A binder for this site on the nucleotidyltransferase domain-containing protein from Saccharibacillus faces a mixed chemical problem. Acidic and basic side chains lie beside aromatic and aliphatic ones, across strands, loops and a helix. Covering the nonpolar groups releases water favorably, but covering a charge is costly unless it gains a partner.

The target sequence is: MPTLSQTEKQLDILREIGDLFEEIGEPFWLRGGWAIDFRIGRVLREHDDLDLVARLSAEQTIVGRLEAAGFESLFINEKQTDYRKNGVDVQILYLTHNEGGPLTPHGIPEWVWMPDCLDPRAHELNGVRARVLTPQQLLAEKLDYERIGRPKREKDTVSKKLLRQLINQER

The starting design, a helical minibinder of 79 residues, is: NKAEEKMRRLRRELRRIFRQFRFMRFYLKLIIQYYGNRLRNGENREEFIRRLREFREEYEELVKRFIEVLEEMREVAAQ

Modelled complex:
Amino acid sequence: MPTLSQTEKQLDILREIGDLFEEIGEPFWLRGGWAIDFRIGRVLREHDDLDLVARLSAEQTIVGRLEAAGFESLFINEKQTDYRKNGVDVQILYLTHNEGGPLTPHGIPEWVWMPDCLDPRAHELNGVRARVLTPQQLLAEKLDYERIGRPKREKDTVSKKLLRQLINQER
Amino acid sequence: NKAEEKMRRLRRELRRIFRQFRFMRFYLKLIIQYYGNRLRNGENREEFIRRLREFREEYEELVKRFIEVLEEMREVAAQ
Repeated sequence: MPTLSQTEKQLDILREIGDLFEEIGEPFWLRGGWAIDFRIGRVLREHDDLDLVARLSAEQTIVGRLEAAGFESLFINEKQTDYRKNGVDVQILYLTHNEGGPLTPHGIPEWVWMPDCLDPRAHELNGVRARVLTPQQLLAEKLDYERIGRPKREKDTVSKKLLRQLINQER
Repeated sequence: NKAEEKMRRLRRELRRIFRQFRFMRFYLKLIIQYYGNRLRNGENREEFIRRLREFREEYEELVKRFIEVLEEMREVAAQ
């Protein structure tokens, strides 16, 4: 039997995650590199991990269901939870409105996200469906990292160009 | 073997720690930018100091974890 590529493994794990979230009735969204590929509808490059966003209110249910499904829970702090299954790394950030305030990742009240960043539309890539953050939010995250002096990477230059194109198309 | 598998797990942990250090740098700059603008407008310095202390505690814990991983890698390599 031929072995699965890392991309195929990541898409298989993402499909499993999608099924689990549907079972519990909670949404999630892709962020990072996979989010761009899903918005485009094809794999543009290899990715290191699955980078997800979910609502803080669902955190305990998500953690329990992923563990029951054989995901290994790695060190978890209040800002993120990390998992590994079948050689695939998964990261989840949890969003909250602190007492009706702006939308922020839990534990990072200084990082204000766009209030409409949780796009309800699912996108499909290679038979896998997932919601993704808005292109405006994805671009804002890359610009935030650059503003703080993160070294520019060639993949980020390509990603920003694609995101700007997607934003213009939605106008 | 067991030593090789343990070293692979430790290397994965080390990569996560490096990612966490990069995030902590981003986080510190967010705190400074957020409160720096508000301090000029006369807003609460006490909250800024509180957030810096929380950052320091998290950073110190990350450094402690980093040292622990490096020490464990050294022990495994000596076997």

All structures and binding changes described here are computed rather than measured. Each trial makes substitutions in the parent sequence, meaning the best design so far, which is replaced only when a variant improves on it.

## Trial 1

The R16M/R19Y/F26V/Y27F variant looks like a large step backward in predicted binding. In the parent sequence, Arg16 and Arg19 form salt bridges with target Asp89 and Asp82, Phe26 rests against target Trp111, Asp144, Tyr145 and Ile148, and Tyr27 hydrogen-bonds to the backbone of target Gly107. The variant cannot be placed reliably, and no single substitution can be blamed.

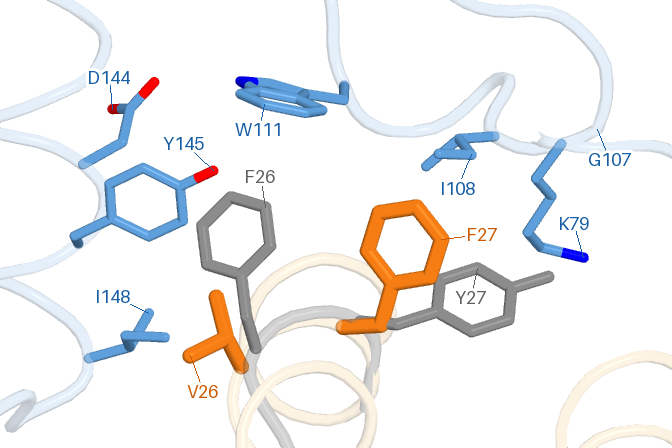
Y27F and F26V on the earlier pose near target Ile108, Trp111 and Ile148, with old side chains gray, new ones orange and target residues blue. In every panel, a dashed line is a polar contact in that particular model; the description keeps to bonds found in a majority of the models.

## Trial 2

For Y27P/L30G/Q33I/E58D, predicted binding moves sharply downward. No dependable complex emerges. The substitutions remove side chains that meet target Ile108, Trp111 and Arg147, and proline and glycine may also destabilize the binder's first helix.

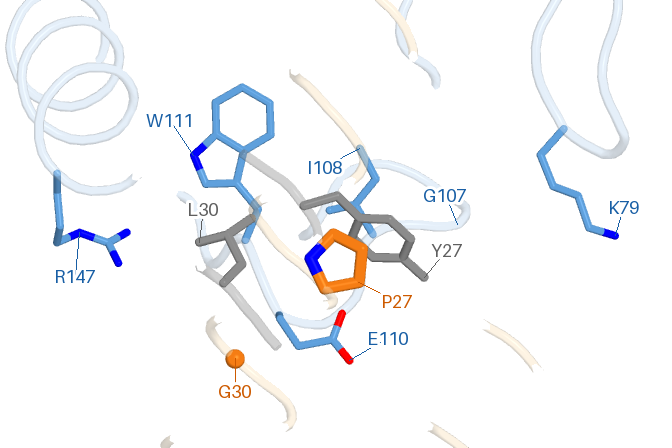
Y27P and L30G near target Lys79, Ile108 and Trp111.

## Trial 3

The modeled complex suggests that R12Q/R19K leaves binding about the same. Binder Gln12 replaces a like-charge encounter with target Arg84 by a hydrogen bond. At binder position 19, lysine trades the salt bridge to target Asp82 for one to Asp49 and a hydrogen bond to Gln91. These plausible contacts bring no net gain.

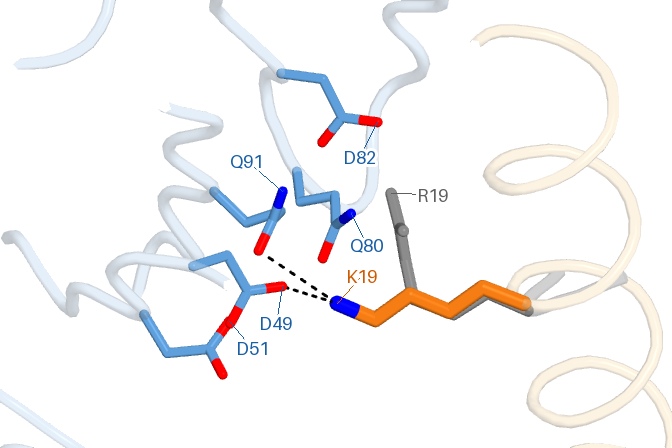
R19K among target Asp49, Asp82 and Gln91.

## Trial 4

When R16V/R19P/L30I/E58V enters the binder, predicted affinity falls steeply. The variant has no trustworthy pose. Side chains that paired with target Asp89, Asp82 and Lys79 are gone, and proline probably disturbs the first helix.

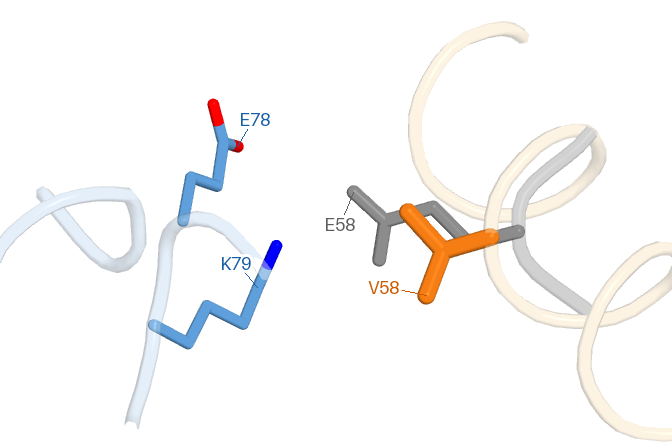
E58V on the earlier pose, beside target Glu78 and Lys79.

## Trial 5

Swapped into the parent sequence, R16V/Q33W/Y34N/R51M greatly impairs modeled binding. The original side chains engage target Asp89, Arg147 and Glu110, among others. Losing these interactions together may explain the result, though the variant's placement is too uncertain to tell.

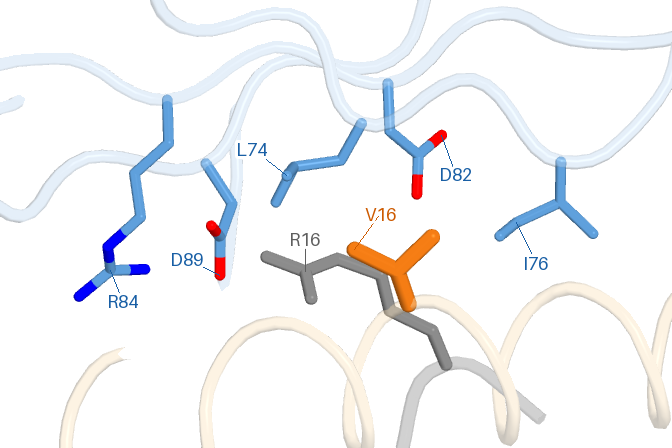
R16V near target Leu74, Arg84 and Asp89.

## Trial 6

The R12Q/R19K/E58D/E61Q variant looks like an improvement in predicted binding and becomes the parent sequence. Binder Gln12 hydrogen-bonds to target Asp89 and the Gly87 backbone, while binder Glu13, Arg16 and Lys19 pair with target Arg84, Asp82 and Asp49, respectively. The binder's shorter Asp58 keeps the bridge to target Lys79, meets Asn77 and no longer crowds the like-charged Glu78. Binder Gln61 only grazes target Ile76.

Because R12Q/R19K alone was neutral, the gain appears to need one or both second-helix substitutions, perhaps in concert with that pair.

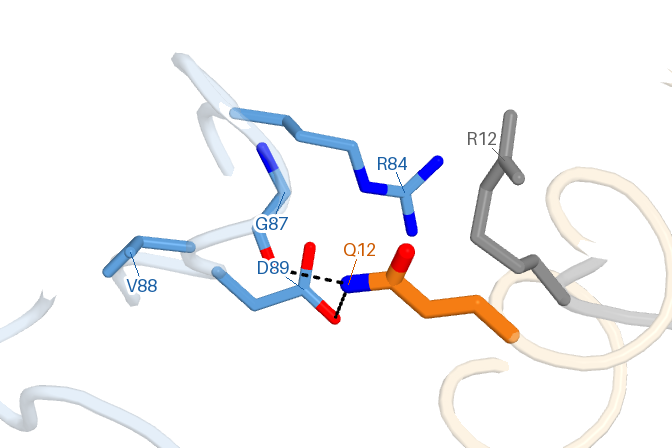
R12Q beside target Arg84, Gly87 and Asp89.

## Trial 7

For F23I/R51L/D58N/L62E, predicted binding shows no clear shift. The binder adopts another pose, in which positions 23, 58 and 62 lack persistent contacts and position 51 leaves the target's Gly107 to Glu110 loop for Gly149. A similar outcome can thus conceal a different interface.

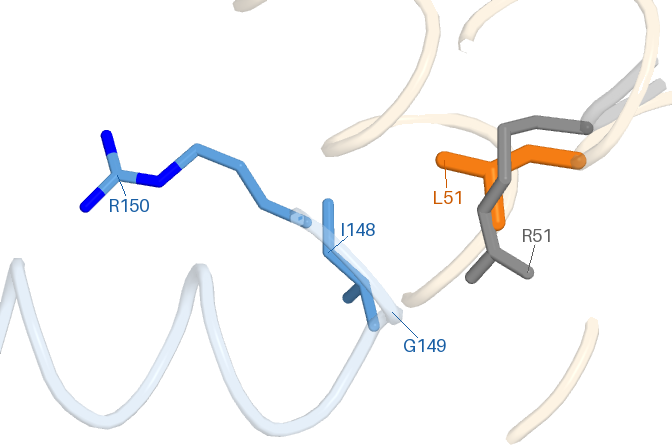
R51L near target Ile148, Gly149 and Arg150, with the old binder laid onto the new pose.

## Trial 8

Modeling suggests that Q12R/K19M greatly loosens binding. No reliable pose remains. Restoring a positive charge near target Arg84 while removing the partner of target Asp49 may be too costly in combination.

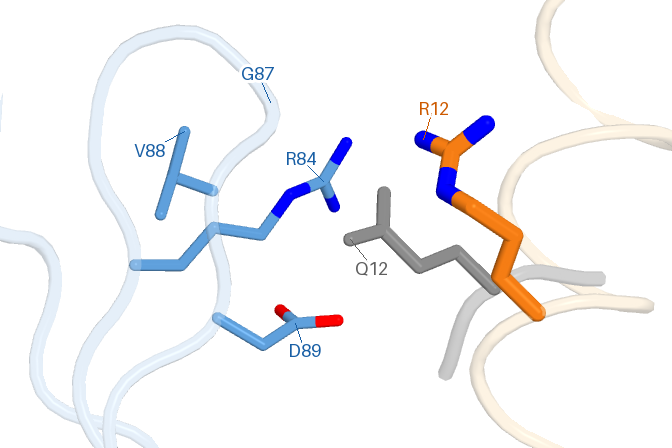
Q12R beside target Arg84, Gly87 and Asp89.

## Trial 9

With M24L/R25G/L30G/F55A in the binder, expected affinity drops sharply. Of the original residues, only Leu30 makes a substantial contact, with target Trp111. The variant cannot be positioned with confidence, perhaps because two glycines and the loss of a bulky phenylalanine also weaken the binder's fold.

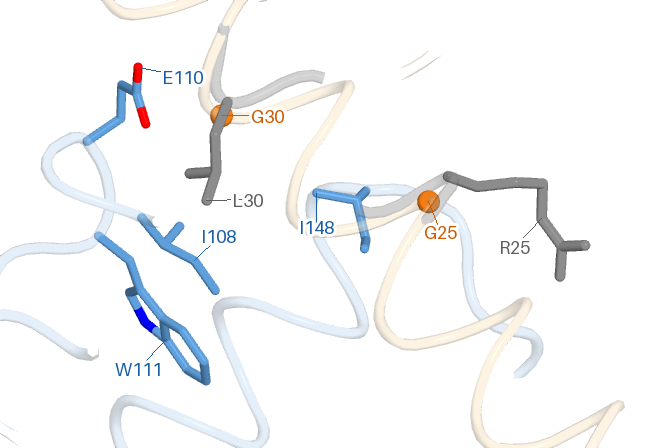
L30G and R25G near target Trp111 and Ile148.

## Trial 10

Introduced into the parent sequence, R9E/E57R boosts predicted binding, and both substitutions are carried forward. Neither position holds a lasting contact with the target before or after, so the contacts do not explain the gain.

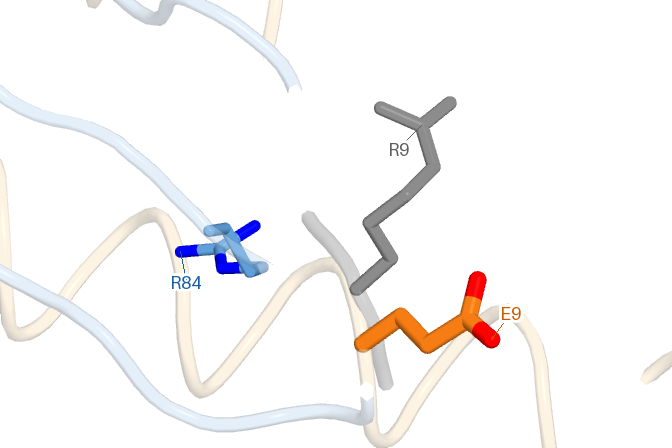
R9E with target Arg84.

## Trial 11

The Q20H/Y27I variant looks like a step forward in computed binding and becomes the parent sequence. Binder His20 preserves the hydrogen bond to target Asp82 and adds packing against Ile76, Gln80 and Asp82. Binder Ile27 keeps target Ile108 but gives up Lys79. A ring that both packs and hydrogen-bonds may suit this mixed surface, although the two substitutions are not tested separately.

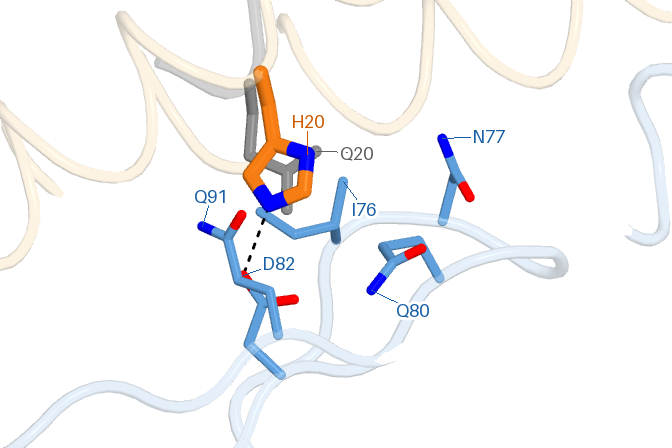
Q20H among target Ile76, Gln80 and Asp82.

## Trial 12

For L62T/R65Y, predicted binding stays level. Binder Thr62 retains contact with target Ile76 and adds a hydrogen bond to Asn77. Binder Tyr65 lies against target Phe75 and Ile76, where arginine only brushed Phe75. Added contacts do not guarantee a gain.

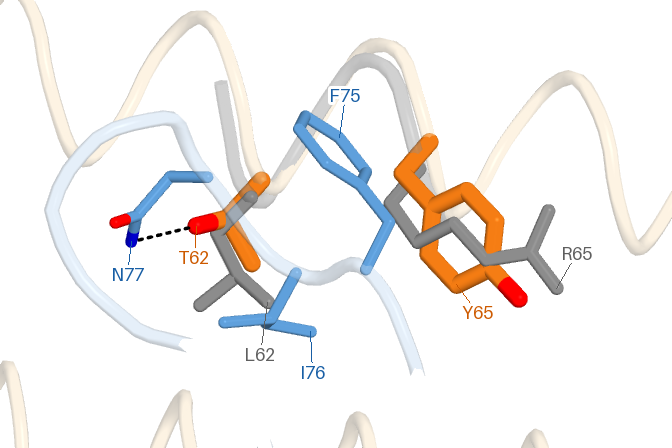
L62T and R65Y beside target Phe75, Ile76 and Asn77.

## Trial 13

The modeled complex suggests that F26D/E54S weakens binding. Binder Asp26 gains a salt bridge to target Arg150 but loses Trp111, Asp144 and Tyr145, while binder Ser54 loses the bridge to target Lys79. The new ion pair apparently cannot repay these losses.

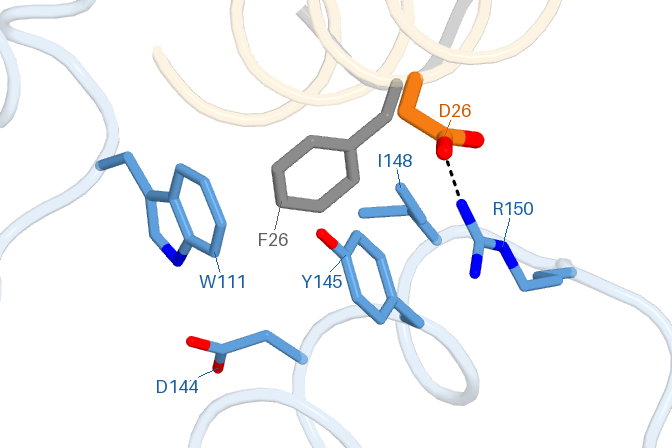
F26D among target Trp111, Tyr145, Ile148 and Arg150.

## Trial 14

When E54R/L62A enters the binder, predicted affinity falls. Charge reversal at binder position 54 ends the pairing with target Lys79. Binder Ala62 makes a backbone hydrogen bond to target Ile76 but lacks leucine's packing. Either loss could contribute.

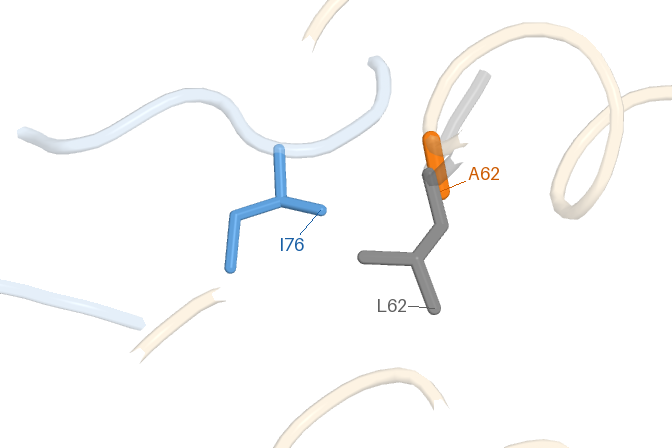
L62A beside target Ile76.

## Trial 15

Swapped into the parent sequence, R51I/Q61I severely impairs modeled binding. Binder Arg51 had engaged target Gly107, Pro109 and Glu110, and binder Gln61 had met target Asn77 and Glu78. Isoleucine cannot reproduce their polar bonds, which may explain why the pose changes, leaving Ile51 against target Gly149 and Ile61 without a regular partner.

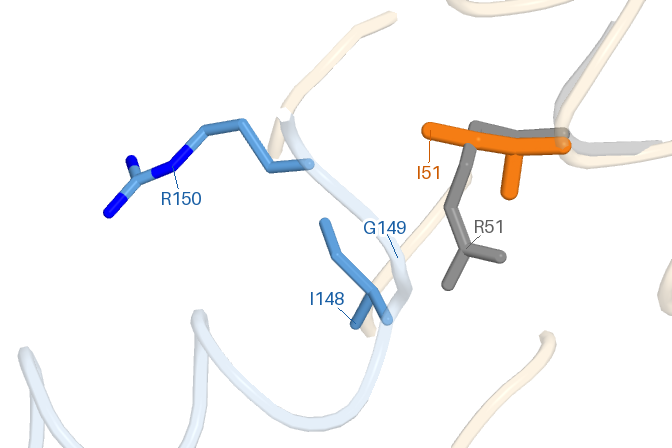
R51I near target Ile148, Gly149 and Arg150, with the old binder laid onto the new pose.

## Trial 16

The E9K/K19W variant looks like a step backward in predicted binding. Binder Trp19 still touches target Gln91 but loses lysine's hydrogen bond to it and the bridges to target Asp49 and Asp51. An uncharged ring probably suits this acidic patch poorly, though binder Lys9, which skims target Arg84, may contribute.

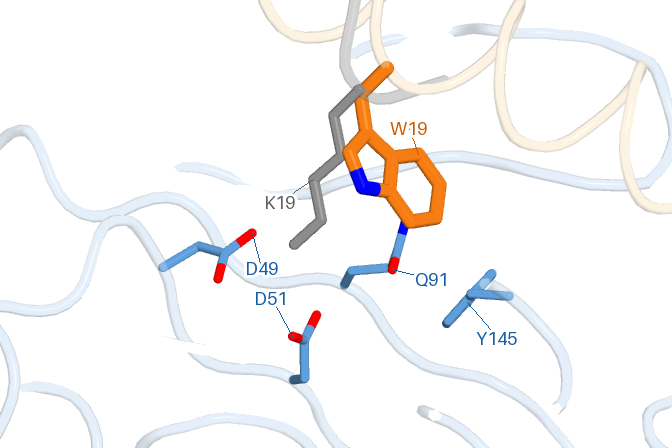
K19W among target Asp49, Asp51 and Gln91.

## Trial 17

For E9R/F26Y/I27F/E54L, predicted binding moves steeply downward. Binder Tyr26 adds hydrogen bonds to target Trp111 and Asp144, and binder Phe27 also reaches Trp111. However, binder Leu54 loses target Lys79, and binder Phe23 loses target Leu93 and Ile108. These losses, or the charge reversal at position 9, may outweigh the additions.

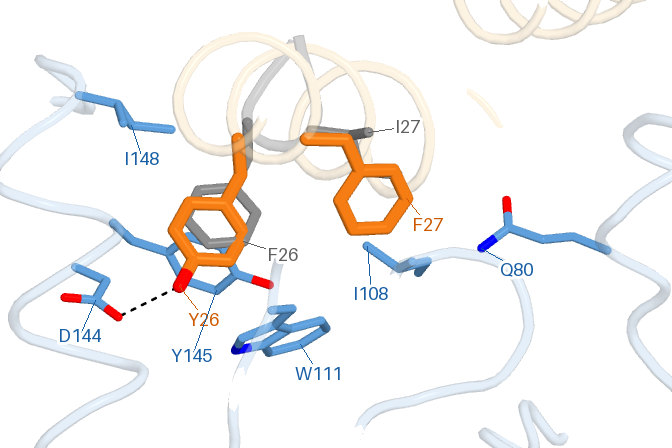
F26Y and I27F near target Ile108, Trp111 and Asp144.

## Trial 18

The modeled complex suggests that K19N/R65Y leaves binding essentially unchanged. Binder Asn19 scarcely reaches target Asp49, and binder Tyr65 only brushes target Phe75 and Ile76. The salt bridges of Lys19 therefore seem dispensable here, unless Tyr65 compensates, so their loss alone may not explain trial 16.

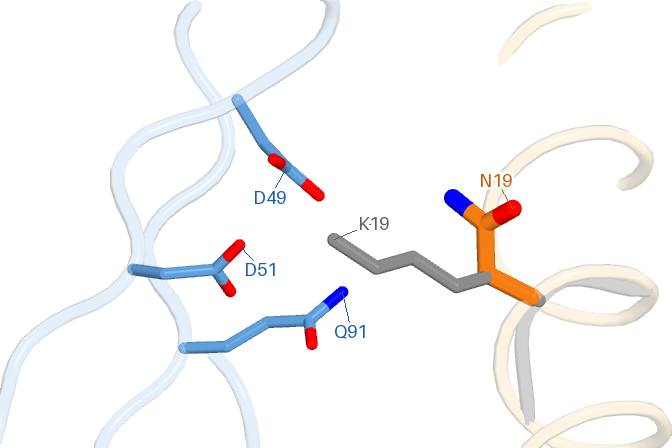
K19N near target Asp49, Asp51 and Gln91.

## What the predictions favor

The best design arises in trial 11 and carries R9E/R12Q/R19K/Q20H/Y27I/E57R/E58D/E61Q. Its predicted binding is far better than that of the starting design, and its interface is modeled with confidence.

Its sequence is: NKAEEKMRELRQELRRIFKHFRFMRFILKLIIQYYGNRLRNGENREEFIRRLREFRRDYEQLVKRFIEVLEEMREVAAQ

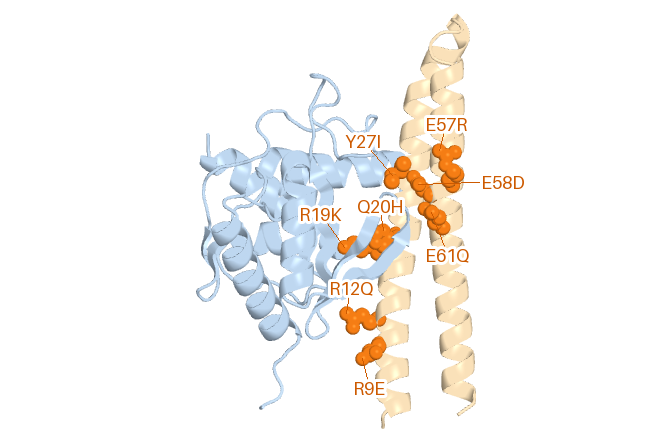
The final complex, with the target pale blue, the binder pale orange and side chains that differ from the start as orange spheres.

On the binder's first helix, the predictions favor a polar stretch followed by a largely nonpolar one. Gln12, Glu13, Arg16 and His20 complement the target surface around Asp82, Arg84 and Asp89. Binder Lys19 meets target Asp49 and Asp51, although asparagine appears tolerable. The binder's hydrophobic Phe23, Phe26, Ile27 and Leu30 then cover target Leu93, Ile108, Trp111 and Ile148, with binder Gln33 bonding to target Arg147.

On the second helix, they favor Arg51 opposite target Glu110, acidic residues at 54 and 58 around target Lys79, polar Gln61 beside target Asn77, and leucine or threonine at 62 against target Ile76. Binder Glu9 and Arg57 are favored as a pair, for no evident structural reason.

The predictions disfavor variants that put proline or glycine in the first helix, charge at 26 or a bulky ring at 19, or that lose the acid at 54 or several polar partners at once. Since every trial combines substitutions, these preferences for individual positions remain inferences.